A phenylalanine lies in a loop of archease from Acidobacteriota, with a proline two places along. Around this pair, the end of a helix and a run of mostly polar loop residues complete the site for a 123-residue nanobody. Nothing here is measured in a laboratory: all structures and binding effects are computational predictions.

The target is: MRRLLDHTADLRAEIEAPDLDALHAEAAALVRETLVGDSPVAGRVERRLAREGEDDAERFFRFVRELVYLFDAEGFLPSSARIEGDEVVVAGERFEPARHVAERQVKALTRHRFRFESGPGGARAELVFDL

The starting nanobody is: QVQLQESGGGLVQAGGSLRLSCAASGRTDILAFIGWFRQAPGKEREFVTAIMWRGSYANYADSVKGRFTISRDNAKNTAYLQMNSLKPEDTAVYYCAGRGYRRLAKPGELYYWGQGTQVTVSS

Modelled complex:
């Protein structure tokens, strides 16, 4: 018997929110849950991330990609996020083995199958993490 | 799933330095972190340091910050612990430890341990 588990799986997620600001909060929660599951994450420090890109879709994609990078580089785990002008303000803390359990390896956020919609009826995105 | 082979312990005078190594083999793709714990006589095992197996983030216990440095060479599947400015209080058996991702490791196999290596710091 052969089983190909977890090693070939991408993580596909949908998030939705009343508006773009709330969608950034949902994305932060998604990244946290993906990386450390149910582990509590406190808002001990803030990071200010520039909103870069040609449109809201690209700016949102780059925001989520930056959160993945910050974990790889600095062990940063987001607890909340909000838009402030040309920045996203992200609260969180660094990974600590005594308090956090690594749930999944996340290698990258992929552009393939990325979807984004924002308008009067709300905001939503489809995200695919390469595990 | 993962085997850890330690080396580099020994006897050193206070203020001196030692470098420990930990070679990982087996299913190393499941590792999230690799690092060290230590246990002094009559005390419980305590966390010293760990580094992401893939990534650059490292965490240190307060008692060793600024004196110990963890690093990793993935081409050799080996972690290193450089211990500088050693104190008699650093005397302990040092255990290499690996921690797997919850979704990839076997249930009940959260940590993988080496056999331990003695570090003794004399005055």
């Amino acid at each position: 018997m052969r089983r190909l588990l977890d090693h070939t799986a991408d993580l596909r997620a949908e998030i939705e929110a009343p508006d773009l600001d709330a969608l950034h909060a949902e994305a932060a929660a998604l990244v946290r849950e993906t990386l450390v599951g149910d582990s509590p994450v406190a808002g001990r420090v803030e990071r200010r991330l520039a909103r870069e890109g040609e449109d809201d879709a690209e700016r949102f994609f780059r925001f989520v990609r930056e959160l993945v990078y910050l974990f790889d580089a600095e062990g940063f785990l987001p607890s909340s996020a909000r838009i402030e002008g040309d920045e996203v303000v992200v609260a969180g803390e660094r990974f600590e083995p005594a308090r956090h359990v690594a749930e999944r390896q996340v290698k990258a956020l992929t552009r393939h199958r990325f979807r984004f919609e924002s308008g009067p009826g709300g905001a939503r995105a489809e995200l695919v993490f390469d595990l | 799933q993962v085997q850890l082979q330690e080396s580099g312990g020994g006897l050193v005078q206070a203020g001196g330095s030692l470098r420990l190594s930990c070679a990982a083999s087996g299913r190393t793709d499941i590792l999230a972190f690799i690092g060290w714990f230590r246990q002094a006589p009559g005390k419980e095992r305590e966390f010293v340091t760990a580094i992401m197996w893939r990534g650059s983030y490292a965490n240190y216990a307060d008692s060793v910050k600024g004196r110990f440095t963890i690093s990793r060479d993935n081409a050799k599947n080996t972690a290193y612990l450089q211990m500088n400015s050693l104190k008699p209080e650093d005397t302990a058996v040092y255990y290499c430890a690996g921690r797997g991702y919850r979704r990839l490791a076997k249930p009940g196999e959260l940590y993988y341990w080496g056999q331990g290596t003695q570090v003794t710091v004399s005055s």

Numbering is sequential along each chain, with no antibody scheme. At the start, the binder's CDR2 covers target residues Phe71 to Gly75 and reaches Phe95, while CDR3 follows the loop from Pro97 to Gln105. Each mutant is compared with the reference, the best design so far.

## Ser56 and Tyr111

What do S56N in CDR2 and Y111W in CDR3 do together? They are predicted to stabilize the complex, and both are carried forward. Asn56 keeps serine's backbone hydrogen bond to the target's Asp72. Tyr111 has no steady contact, whereas the larger tryptophan just grazes the target's Pro97. Either mutation could be responsible.

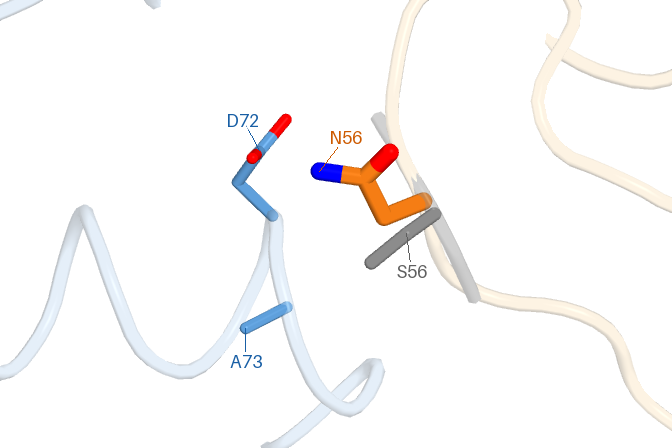
S56N beside the target's Asp72 and Ala73, with the old side chain gray, the new one orange and target residues blue. Here and below, any dashes link polar atoms that lie close in one sampled model; a bond that most other predictions lack is treated as absent in the text.

## Arg54, Tyr57 and Tyr101

How does the binder fare with R54A, Y57N and Y101E? This mutant is predicted to be very damaging, and it cannot be placed reliably on the target. In the reference, Arg54 only brushes the target, but Tyr57 lies against Glu74, Gly75, Arg94 and Phe95, and Tyr101 against Ala102 to Gln105. Losing both rings is a plausible cause.

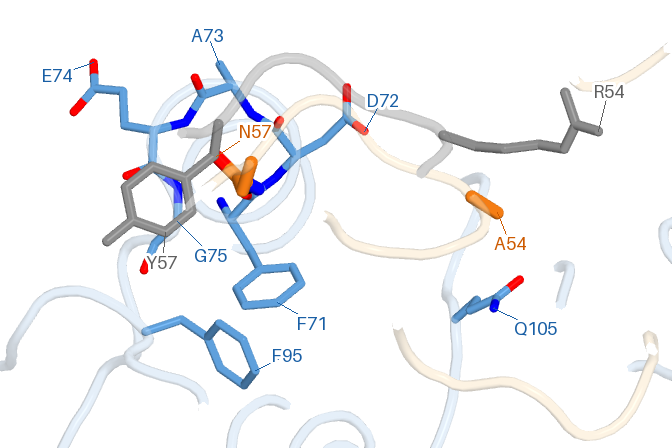
Y57N and R54A near target residues Phe71 to Gly75, Phe95 and Gln105.

## Met52 and Tyr101

What about M52I with Y101L? The pair is far inferior by the score, with no trustworthy binding geometry. The reference's Met52 rests on the target's Phe71 and Asp72. Branched isoleucine may fit there less well than flexible methionine, or leucine may be a poor substitute for the ring at 101.

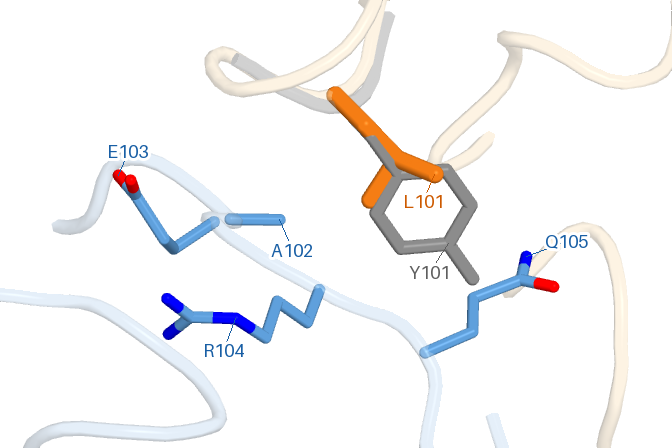
Y101L alongside target residues Ala102 to Gln105.

## Three positions in CDR3

What follows from R99L, Y101S and K106M? The mutant is predicted to bind more tightly and becomes the reference. Arg99's hydrogen bond to the target's Pro97 backbone gives way to Leu99 nestling against Phe95 and Pro97, a natural match of nonpolar surfaces. Ser101 only skims the stretch tyrosine covered, and position 106 has no steady contact before or after.

Elsewhere, the binder's Ala50 meets Pro97, Leu31 gains a backbone hydrogen bond to Gln105, and Asn56 adds a hydrogen bond to Asp72. Leucine is a likely contributor, though it is not isolated here.

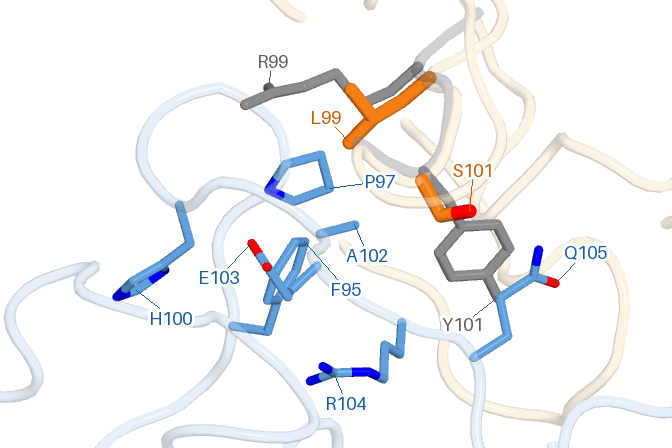
Y101S and R99L with the target's Phe95, Pro97, His100 and Ala102 to Gln105.

## Tyr57 and Leu99

What happens with two glycines, Y57G and L99G? They are predicted to destabilize the complex severely, and no dependable pose emerges. Both lost side chains touch the target's Phe95 in the reference, so that ring probably loses much of its cover.

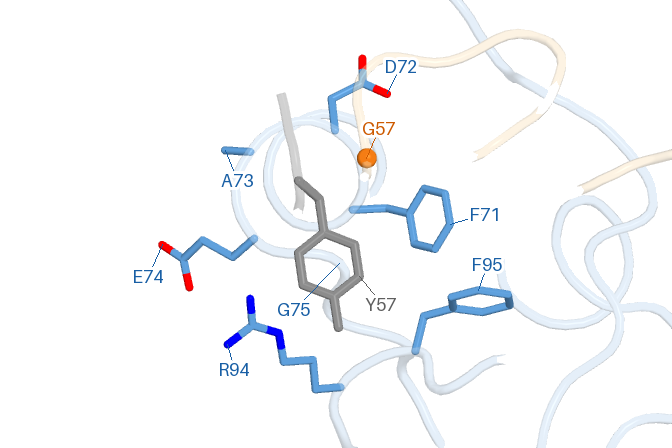
Y57G amid target residues Phe71 to Gly75, Arg94 and Phe95.

## Leu99 and Gly100

And if L99G is paired with G100Y? Binding is predicted to diminish sharply. The nanobody adopts a different pose, in which neither position steadily touches the target. Leucine's hold on Phe95 and Pro97 is gone, as is Gly100's light contact with Ala102, and the new ring replaces neither.

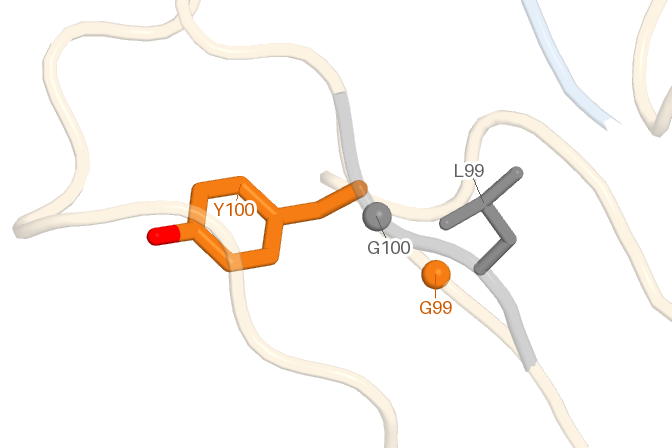
L99G and G100Y, with the old binder laid onto the new pose and no target residue close enough to draw.

## Ile30

Does I30L in CDR1 matter? It is predicted to weaken binding. Both isomers merely graze the target's Gln105, although the binder's Ala50 loses touch with Pro97. The local contacts do not explain the result.

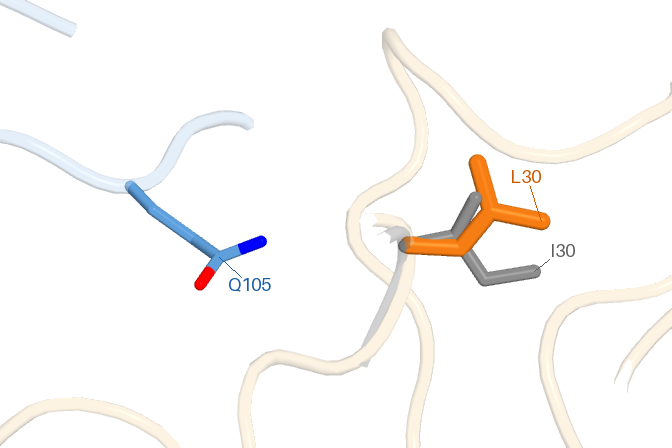
I30L next to the target's Gln105.

## Arg54 and Tyr57

How do R54N and Y57L compare with the reference? The mutant is far inferior by the score, and its placement is uncertain. Arg54's contacts are slight, so suspicion falls on position 57: leucine has neither tyrosine's flat ring nor a hydroxyl for hydrogen bonding to the target's Phe95 backbone.

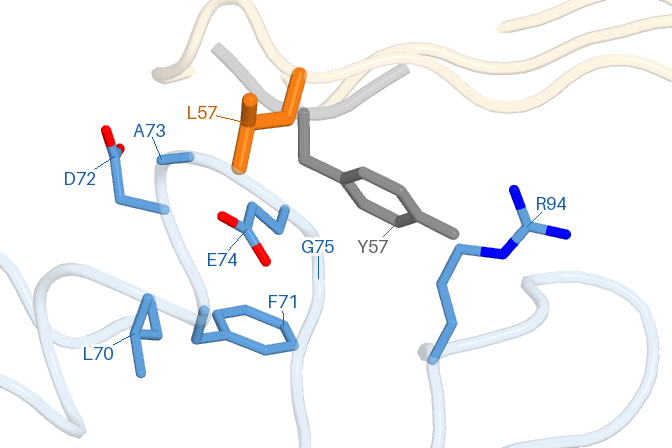
Y57L, laid onto the earlier design's pose, with target residues Leu70 to Gly75 and Arg94.

## Leu31 and Tyr57

What do two phenylalanines, L31F and Y57F, bring? The mutant is predicted to bind much more weakly. Phe31 retains the backbone hydrogen bond to the target's Gln105. Phe57 still lies against Glu74 and Gly75 and touches Arg94, but loses both the packing and the hydrogen bond with Phe95. The binder's Phe33, Ala50 and Asn59 all let go of Pro97. This suggests an anchoring role for the hydroxyl, although L31F may share the blame.

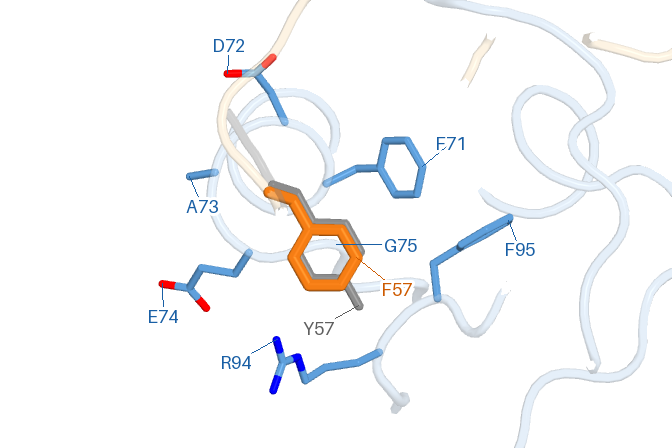
Y57F among target residues Phe71 to Gly75, Arg94 and Phe95.

## Leu99

What does L99Y do alone? It is predicted to be highly damaging. Tyrosine keeps contact with the target's Phe95 and adds hydrogen bonds to the backbone of His100 and Ala102. However, it loses Pro97, as do the binder's Phe33, Ala50 and Asn59. The new bonds apparently cannot make up for disturbed packing around the proline.

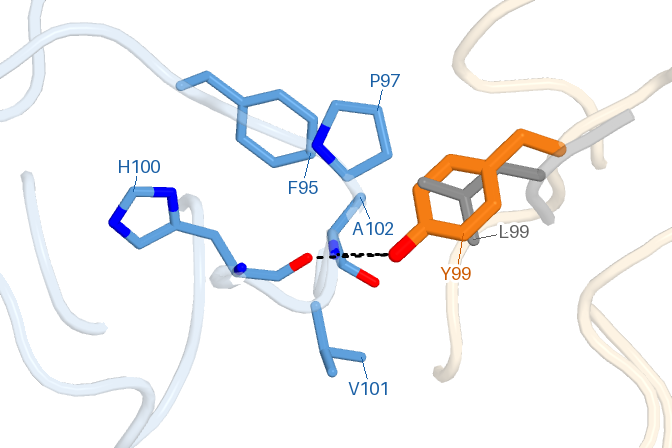
L99Y with the target's Phe95, Pro97 and His100 to Ala102.

## Ala50

What is the effect of A50V? It is predicted to destabilize the complex greatly, leaving no credible pose. Ala50 already touches the target's Pro97, so valine's extra methyl groups probably crowd a snug spot.

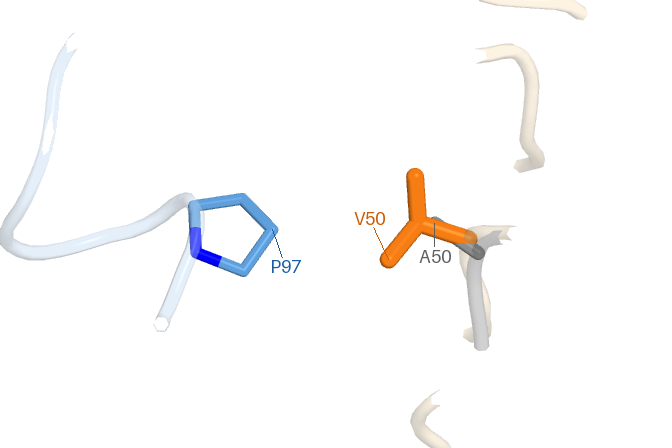
A50V facing the target's Pro97.

## Ser101

What comes of S101Y, which restores the starting residue? It is predicted to boost binding, and this mutant becomes the reference. The ring spreads along the target's Ala102 to Gln105, which serine hardly reaches, and the binder's framework residue Phe47 gains contact with Ala98.

Leu31's hydrogen bond to Gln105 disappears, as do Asn56's added bond and Tyr57's backbone bond to Asp72, but broader packing seems to outweigh them. The earlier triple mutant thus probably gained despite its serine.

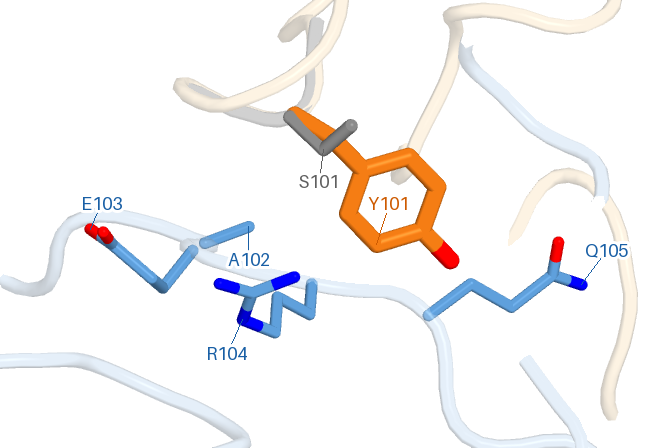
S101Y along target residues Ala102 to Gln105.

## Arg102

Is R102K any different from the reference? It is predicted to be tolerated, with essentially no change, so arginine stays. Lysine preserves the packing against the target's Val101 and Glu103 and the backbone hydrogen bond to Ala102. The salt bridge to Glu103 vanishes, suggesting that it contributes little.

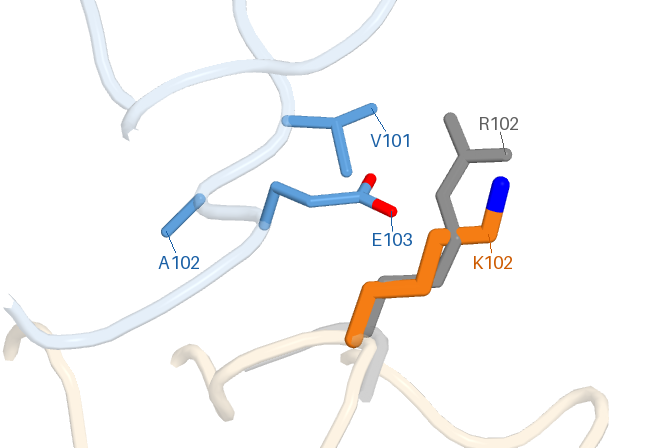
R102K beside the target's Val101, Ala102 and Glu103.

## Tyr101, Arg103 and Leu104

Where do Y101W, R103G and L104I lead? The mutant is inferior by the score. Trp101 keeps tyrosine's contacts and also reaches the target's Phe71. Gly103 retains the backbone hydrogen bond to Glu103 but gives up arginine's packing and salt bridge, along with its like-charge proximity to the target's Arg104.

Position 104 in the binder makes no steady contact either way, while Leu99 gains Ala102 and Leu110 loses Val101. Removing Arg103 is a plausible but unproven cause.

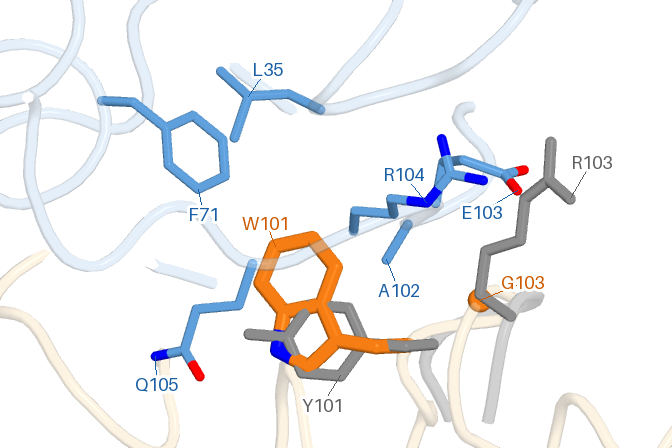
Y101W and R103G with the target's Leu35, Phe71 and Ala102 to Gln105.

## Tyr57, Tyr101 and Arg103

What results from Y57N, Y101L and R103D? Binding is predicted to diminish drastically, and the complex cannot be modelled with confidence. Both tyrosine rings go, and an acid replaces the arginine paired with the target's Glu103, inviting repulsion. Their separate effects are unknown.

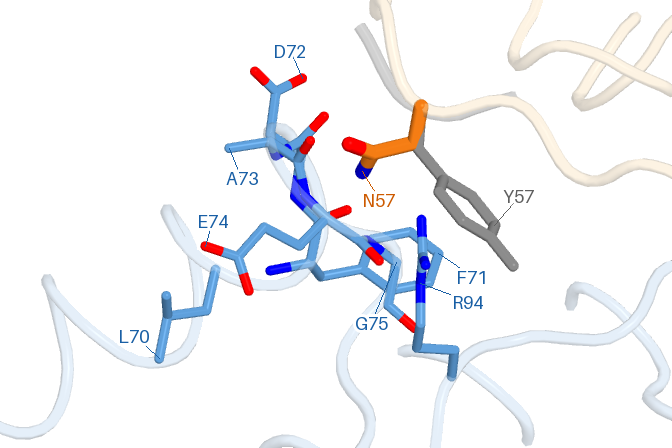
Y57N, laid onto the earlier design's pose, with target residues Leu70 to Gly75 and Arg94.

## What this target wants

The best design is the S101Y mutant, which differs from the start by S56N, R99L, K106M and Y111W. It is far superior to the start by the score, with a confidently predicted interface.

Its sequence is: QVQLQESGGGLVQAGGSLRLSCAASGRTDILAFIGWFRQAPGKEREFVTAIMWRGNYANYADSVKGRFTISRDNAKNTAYLQMNSLKPEDTAVYYCAGLGYRRLAMPGELWYWGQGTQVTVSS

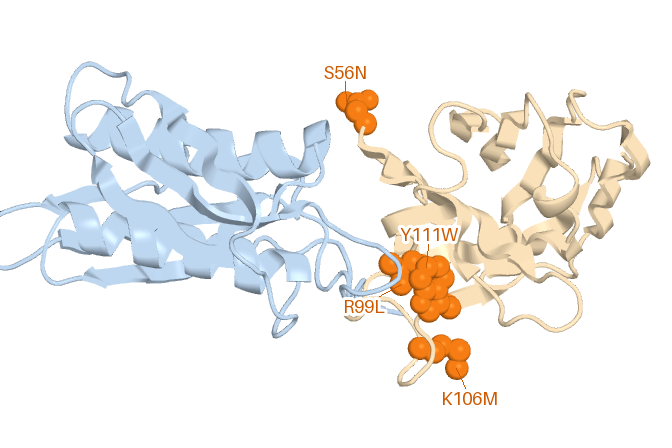
The final complex, with the target pale blue, the binder pale orange and side chains that differ from the start as orange spheres.

The predictions favor close nonpolar packing around the target's Phe95 and Pro97. The binder supplies it with leucine at 99 and a small alanine at 50, joined by Phe33, Phe47, Asn59 and Trp111. Tyrosine at 57 offers a ring and a hydrogen bond to the Phe95 backbone. Every mutant replacing it fares far worse, though each carries other mutations too. Nearby, Met52 and Asn56 hold the end of the target's helix.

Along the target's Ala102 to Gln105, the predictions favor tyrosine over serine at binder position 101, followed by backbone hydrogen bonds from 102 and 103. Arginine or lysine serves at 102, and arginine is the safer choice at 103, opposite Glu103. They argue against extra bulk at 50 or 99, leucine at 30, and combinations that strip away the side chains covering Phe95.